The target was a tail assembly chaperone.

Target sequence: MSDSDINEMVGSLFKELLDSVRVPEPLEVAPGLVVSNPTKKQANELMKATTEEDAQRIIFGDQFDRAMDLFDPQPIQVWNAFMEKYNEHFFRK

Starting minibinder: MTVIEKVYAALKVGSVNYALFLINVYHEYGEPGEPDEYISDKEFEELLKAYRERKAEVEAEAANA

Co-folded model of the target and the binder:
Amino acid sequence: MSDSDINEMVGSLFKELLDSVRVPEPLEVAPGLVVSNPTKKQANELMKATTEEDAQRIIFGDQFDRAMDLFDPQPIQVWNAFMEKYNEHFFRK
Amino acid sequence: MTVIEKVYAALKVGSVNYALFLINVYHEYGEPGEPDEYISDKEFEELLKAYRERKAEVEAEAANA
Repeated sequence: MSDSDINEMVGSLFKELLDSVRVPEPLEVAPGLVVSNPTKKQANELMKATTEEDAQRIIFGDQFDRAMDLFDPQPIQVWNAFMEKYNEHFFRK
Repeated sequence: MTVIEKVYAALKVGSVNYALFLINVYHEYGEPGEPDEYISDKEFEELLKAYRERKAEVEAEAANA
């Protein structure tokens, strides 16, 4: 692929979408534990998830074990509060 | 299980924040041509109403316990 082929991407619909689309900022759950707006792939996986745990694995990705180590020993109300915050942060618009 | 059935199952067991998460996911990310993977704007409004009613029940039960 030549440099002129790369320059032909300027003004493309994909480039315009990248520049114009805004998503909520990543949500810092704890130092070093950050959840970001779902990618297209994660959104598709979330649509097909059959259990809450599967959804949690998709939300946290490679951070899932660390996230569960953080939340699992805490009162369930802490998890519930996180889910409420997550819903507010990524979906309340 | 359909997306709507999954939402009502979560509401039935009192997992109201998870139910709201599902409502948001299916409405925001679902494909309109996939009835088992999408909720319409009308269904979204109906499910939000169901969510609010169930949340109020759960809160009332906690207050009266």

All structures and effects on binding described here were predicted by computation, and none was measured in a laboratory.

## Candidate 1: Tyr29Arg

In the starting design, the first template, binder Tyr29 lay on helix 2 against target Pro38, Ala43, Met47 and Phe91. With Tyr29Arg, predicted binding was greatly reduced, and the mutation was dropped. The binder could not be placed reliably, probably because a charged group suited this nonpolar patch poorly.

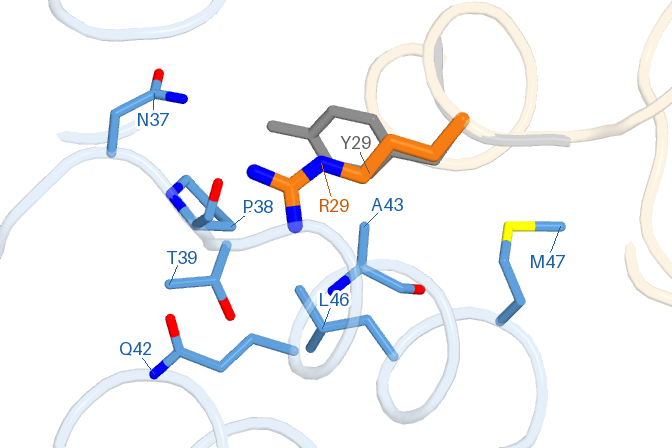
Tyr29Arg laid onto the template's pose near target Pro38, Ala43 and Met47, with the old side chain gray, the new one orange and target residues blue. Throughout, dashed lines are the polar contacts of just the one model drawn; the text goes by what most predictions agree on, which may be fewer bonds.

## Candidate 2: Phe21Val + Glu28His

Phe21Val + Glu28His replaced a ring nestled among target Leu46, Ala55, Ile59, Met83 and Tyr86, and a glutamate touching target Phe91. Predicted binding was essentially unchanged, and the template stayed. Valine only grazed the pocket, but histidine reached target Phe91 and Lys93, and binder Tyr18 met target Thr51. Losses and gains may have cancelled.

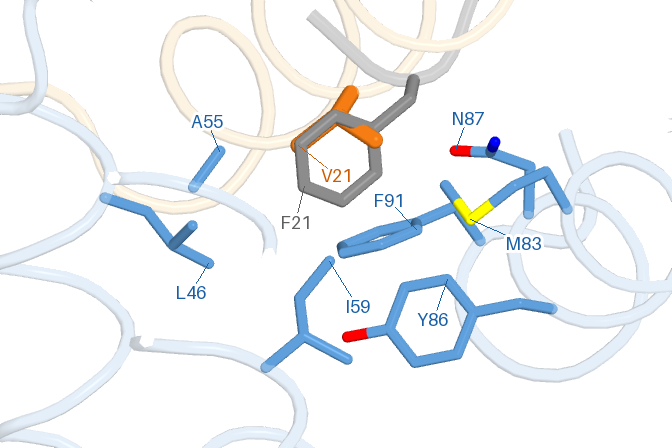
Phe21Val among target Leu46, Ile59 and Met83.

## Candidate 3: Phe21Trp

Phe21Trp enlarged the ring occupying that same hydrophobic pocket. The predicted effect was negative. No dependable binding geometry emerged, suggesting that the indole was too bulky.

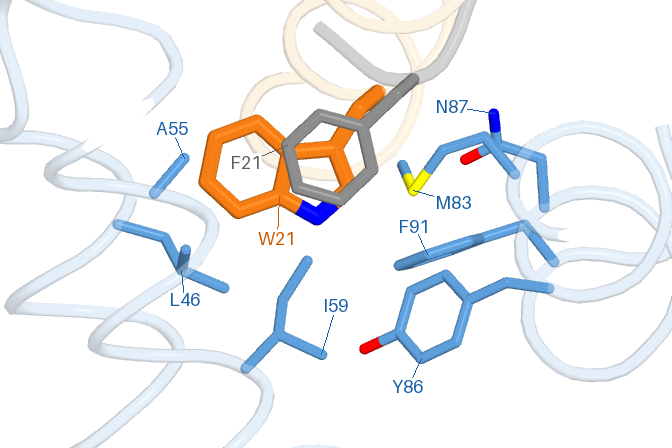
Phe21Trp with target Leu46, Met83 and Tyr86.

## Candidate 4: Phe21Tyr

Phe21Tyr added a hydroxyl to the ring beside target Ile59 and Met83. Predicted binding was weaker. The binder's placement became uncertain, perhaps because a hydroxyl is costly to bury without a hydrogen-bond partner.

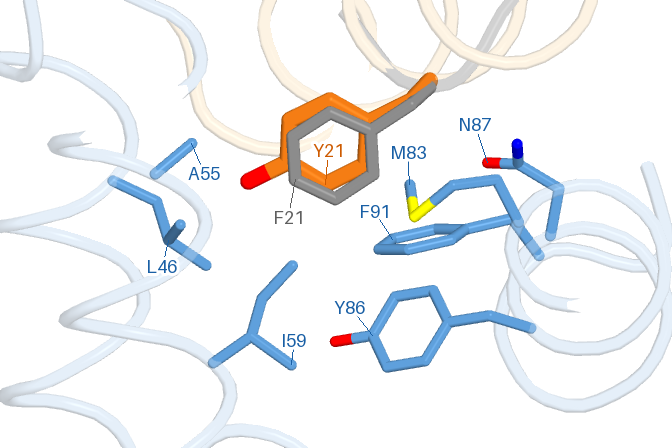
Phe21Tyr with target Ala55, Ile59 and Met83.

## Candidate 5: Tyr29Leu

Tyr29Leu put an aliphatic side chain where the ring had spanned target Pro38, Ala43, Met47 and Phe91. This reduced predicted binding and left the complex poorly defined. Hydrophobicity alone apparently could not replace the ring's reach.

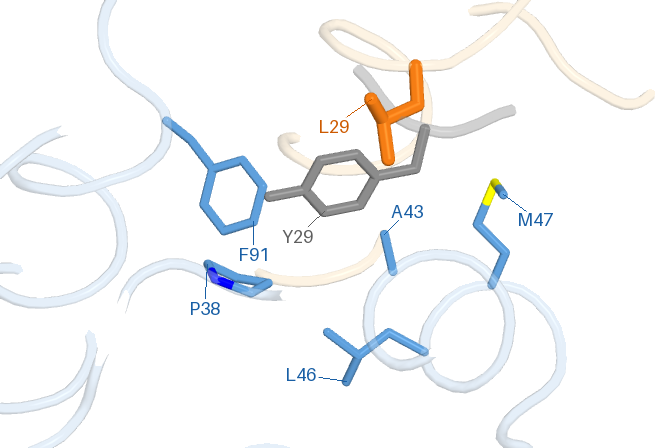
Tyr29Leu facing target Pro38, Ala43, Met47 and Phe91.

## Candidate 6: Glu28Met

Glu28Met removed the charge from a binder side chain resting against target Phe91. The predicted effect was negative. Without a trustworthy model of the complex, contacts offered no explanation.

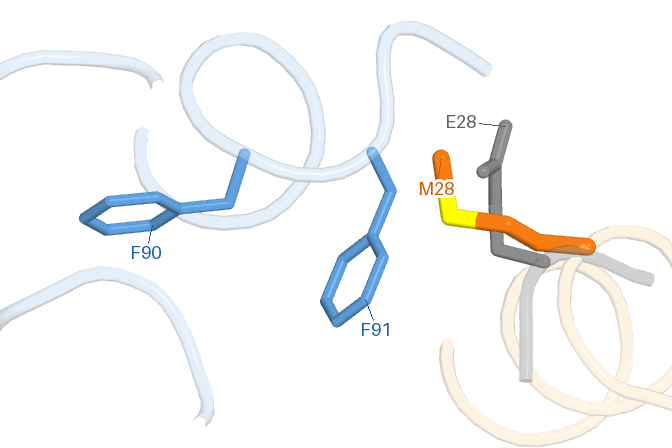
Glu28Met beside target Phe90 and Phe91.

## Candidate 7: Leu20Lys + Tyr29Ser

Leu20Lys + Tyr29Ser altered a leucine touching target Asn87 and the tyrosine covering the patch around target Ala43. Predicted binding was far weaker, and no reliable arrangement was found. Losing the ring was a plausible cause, although the lysine's share could not be separated.

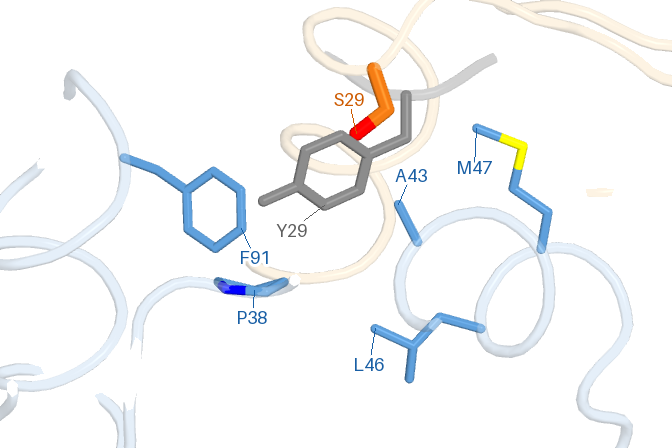
Tyr29Ser opposite target Pro38, Ala43 and Phe91.

## Candidate 8: Asn17Glu

Binder Asn17, early in helix 2, touched target Met83 and hydrogen-bonded to the backbone of target Asn80, while its own backbone bonded to target Asn87. Asn17Glu improved predicted binding and entered the template.

Glutamate gave up the Asn80 bond, kept the other contacts and lay against target Glu84 despite their like charges. Elsewhere, binder Glu37 gained a salt bridge to target Lys48. The local contacts did not readily explain the improvement.

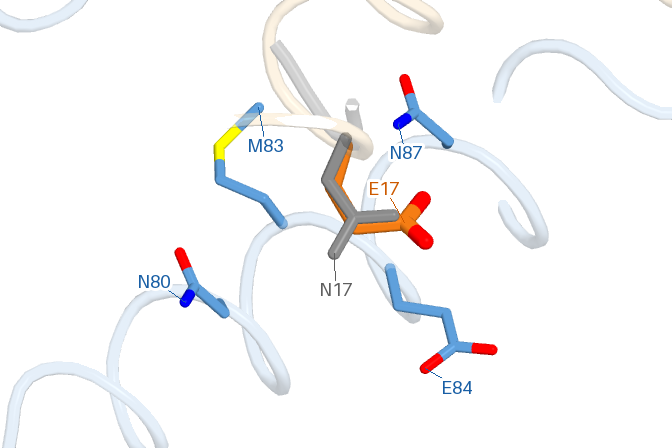
Asn17Glu with target Asn80, Met83, Glu84 and Asn87.

## Candidate 9: Val25Ile + Lys55Val

Val25Ile + Lys55Val changed a valine touching target Leu46 and a helix 3 lysine paired with target Glu84. The predicted effect was strongly negative. Isoleucine additionally reached target Phe91, but the salt bridges from binder positions 55 and 37 disappeared. Lost charge pairing may have been responsible, though neither mutation was tested alone.

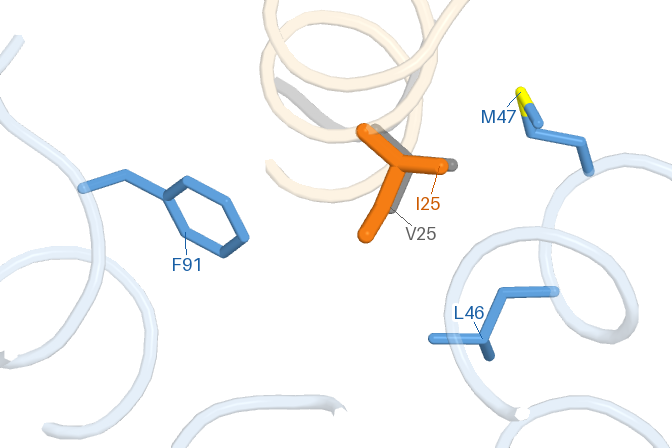
Val25Ile near target Leu46, Met47 and Phe91.

## Candidate 10: Ser15Lys

Binder Ser15, in the loop before helix 2, had no lasting contact with the target. Predicted binding was stronger with Ser15Lys, which was carried forward. The long, positive side chain formed a salt bridge with target Glu52, the likely source of the gain. Binder Glu17 also added a hydrogen bond to target Asn87, while binder Phe21 lost a contact with target Phe91.

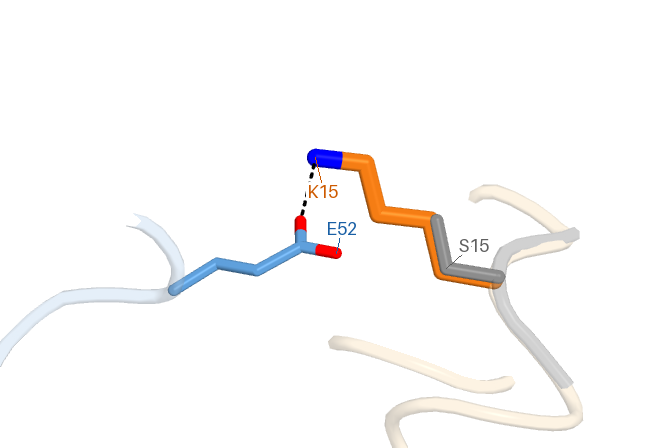
Ser15Lys beside target Glu52.

## Candidate 11: Tyr29Leu

Tyr29Leu was repeated on the updated template, where the ring still touched target Pro38, Ala43, Met47 and Phe91. Predicted binding was sharply reduced. Leucine retained only Ala43 and Phe91, apparently being too small to cover the patch.

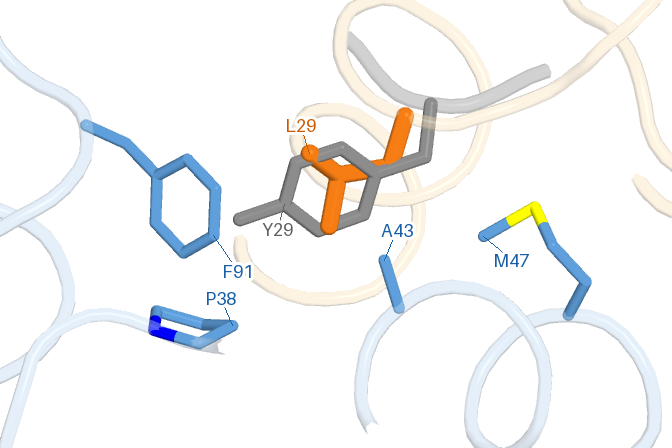
Tyr29Leu with target Pro38, Ala43, Met47 and Phe91.

## Candidate 12: Lys15His

Lys15His replaced the binder's salt-bridge partner for target Glu52. Predicted binding weakened. Histidine, mostly uncharged at neutral pH, offered a hydrogen bond instead, probably a poorer match for the carboxylate. Binder Phe44 also lost contact with target Lys93.

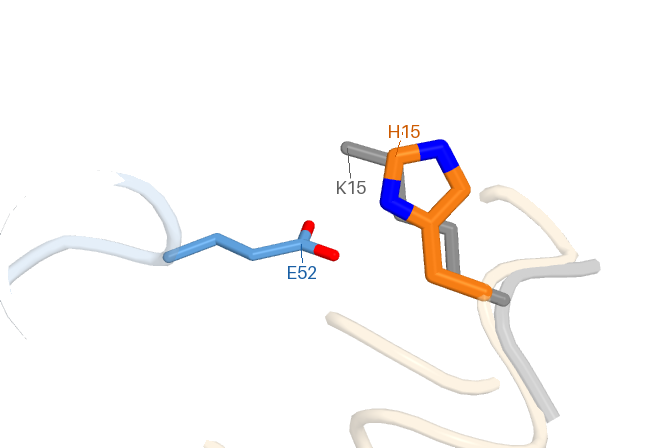
Lys15His next to target Glu52.

## Candidate 13: Tyr18Lys

Tyr18Lys introduced a positive charge where a helix 2 ring leaned on target Glu52. Predicted binding was much weaker. Lysine kept that contact and even formed a salt bridge, but binder Phe21 drew away from target Ala55. The ring may have helped seat the helix in a way that an ion pair could not.

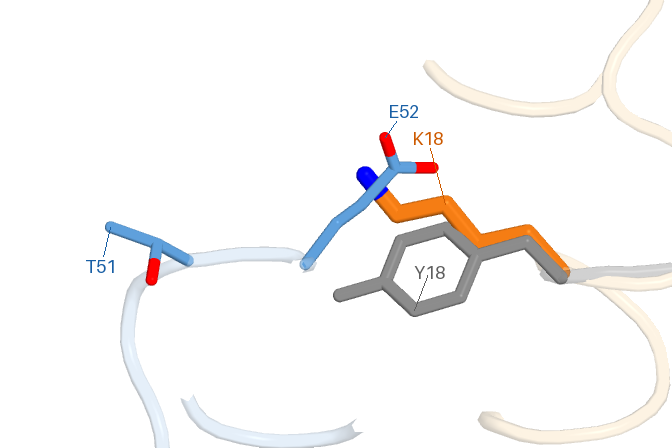
Tyr18Lys near target Thr51 and Glu52.

## Candidate 14: Tyr18Arg

Tyr18Arg exchanged the same ring, against target Glu52, for a side chain with a flat, charged tip. The predicted effect was negative. Arginine touched Glu52 without a salt bridge, and binder Phe44 left target Lys93. A flexible chain seemingly substituted poorly for tyrosine.

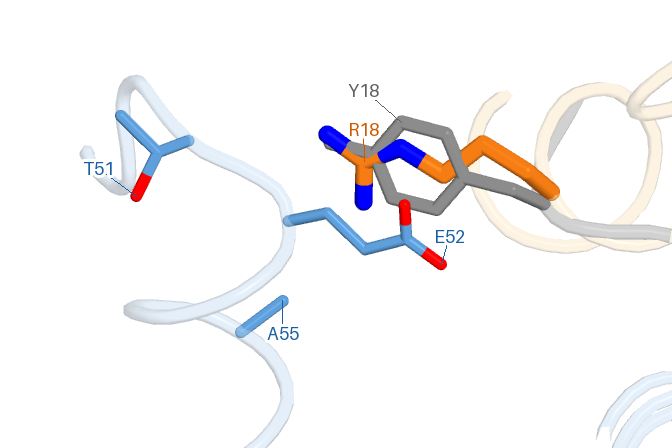
Tyr18Arg near target Thr51, Glu52 and Ala55.

## Candidate 15: Phe21Tyr

Phe21Tyr was tried again, in the pocket lined by target Leu46, Ala55, Ile59, Met83 and Tyr86. Predicted binding was greatly reduced. Tyrosine kept all these neighbours, which pointed to the burial of its hydroxyl as the likely penalty.

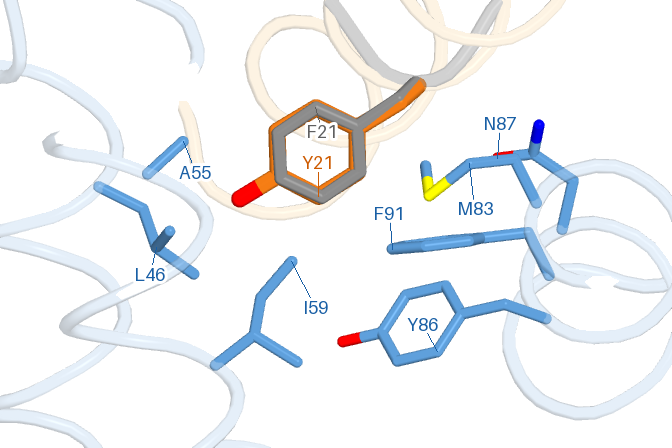
Phe21Tyr among target Leu46, Ala55, Ile59, Met83 and Tyr86.

## Candidate 16: Tyr18Phe

Tyr18Phe removed the hydroxyl from the ring beside target Glu52. Predicted binding was weaker. The ring kept its contact, but binder Glu17 lost a hydrogen bond to target Asn87, and binder Phe44 parted from target Lys93. The hydroxyl may have suited this polar surface, although it had no identified bonding partner.

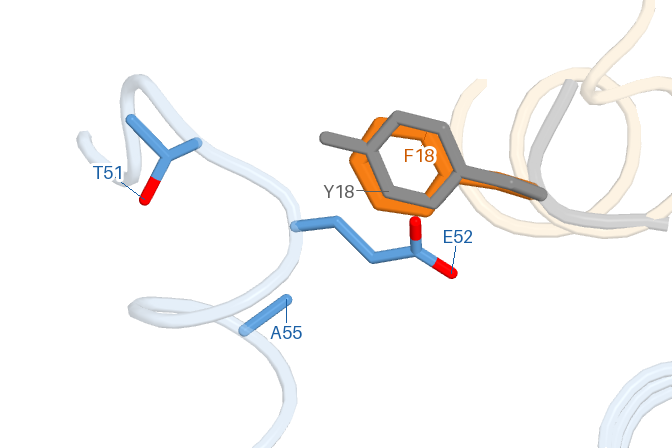
Tyr18Phe with target Thr51, Glu52 and Ala55.

## Candidate 17: Glu17Arg

Glu17Arg reversed the charge of a residue contacting target Met83, Glu84 and Asn87. The predicted effect was negative, despite relief of the like-charge pairing. Arginine lay against target Asn80 and kept only the backbone bond to Asn87. Binder Asn24 gained a hydrogen bond to target Asn87, while binder Tyr26 lost one to target Met47. Glutamate's packing and hydrogen bonding may have outweighed its repulsion.

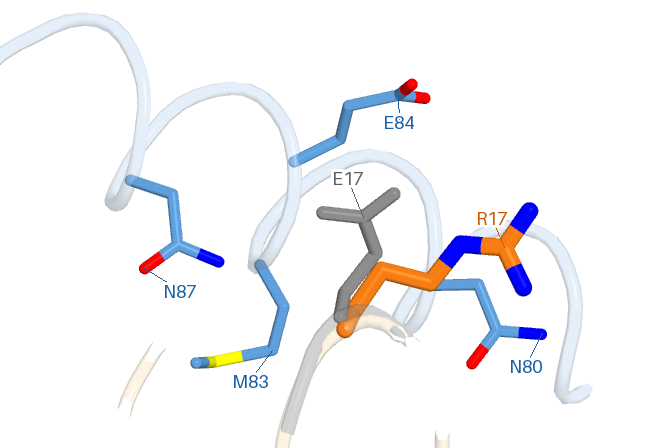
Glu17Arg with target Asn80, Met83, Glu84 and Asn87.

## Candidate 18: Tyr26His + Glu37Leu

Tyr26His + Glu37Leu changed a tyrosine that touched target Met47 and bonded to its backbone, and a loop glutamate that by now only brushed target Met47 and Lys48. Predicted binding improved, and both mutations joined the template.

Histidine stayed against Met47 without the hydrogen bond, leucine skimmed the same residue, and binder Phe44 lost target Lys93. These contacts did not account for the gain, and neither mutation could be credited alone.

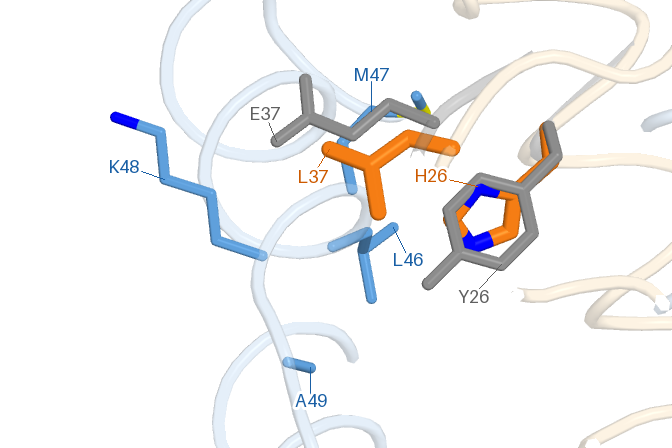
Tyr26His + Glu37Leu near target Met47 and Lys48.

## Candidate 19: Asn24Gln

Asn24Gln lengthened a helix 2 amide lying against target Phe91. Predicted binding was reduced. Glutamine kept that contact, now shared by binder Val25, but binder Tyr29 lost target Pro38. The extra methylene may have shifted the neighbouring packing.

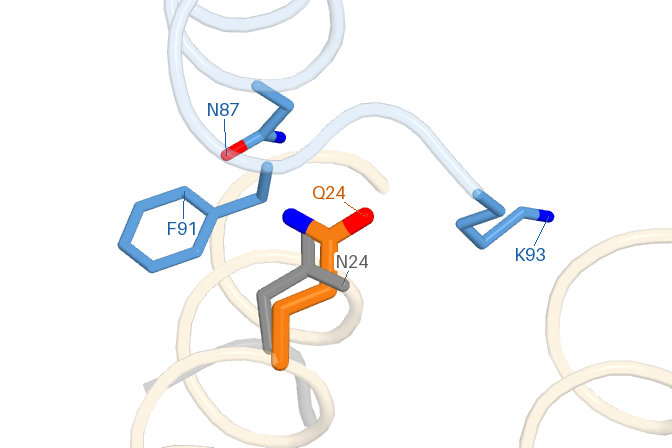
Asn24Gln with target Asn87, Phe91 and Lys93.

## What the predictions favored

Candidate 18 was the best design, carrying Ser15Lys + Asn17Glu + Tyr26His + Glu37Leu. Its predicted binding was far stronger than that of the start, and its interface was modelled with confidence.

Final sequence: MTVIEKVYAALKVGKVEYALFLINVHHEYGEPGEPDLYISDKEFEELLKAYRERKAEVEAEAANA

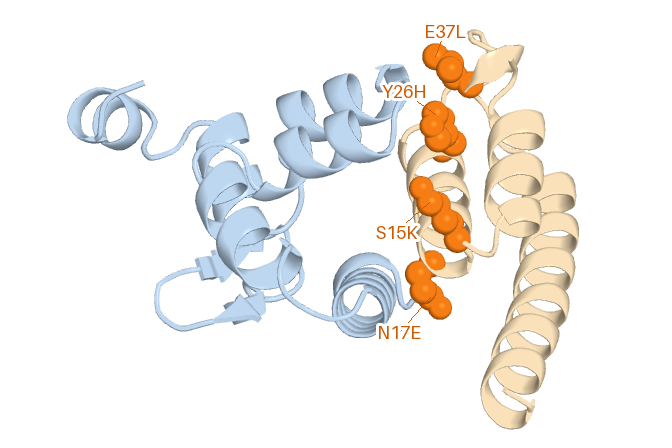
The final complex, with the target pale blue, the binder pale orange and side chains differing from the start as orange spheres.

Binder helix 2 carried most of the interface. The predictions favored Phe21 in the pocket of target Leu46, Ala55, Ile59, Met83 and Tyr86, Tyr29 across target Pro38, Ala43, Met47 and Phe91, and Tyr18 against target Glu52. Binder Leu20, Asn24, Val25 and His26 completed the packing.

Around this core, the preferred design paired binder Lys15 with target Glu52, binder Lys55 with target Glu84, and binder Glu28 with target Lys93, while binder Glu17 hydrogen-bonded to target Asn87.

In the binder, the predictions disfavored a larger or hydroxylated ring at 21, nonaromatic replacements at 29, a longer amide at 24, methionine at 28, histidine at 15 and every substitute tried for Tyr18. Positive charge near a target carboxylate improved predicted binding at the previously unengaged position 15, but reduced it at 17 and 18, where it displaced side chains already in contact.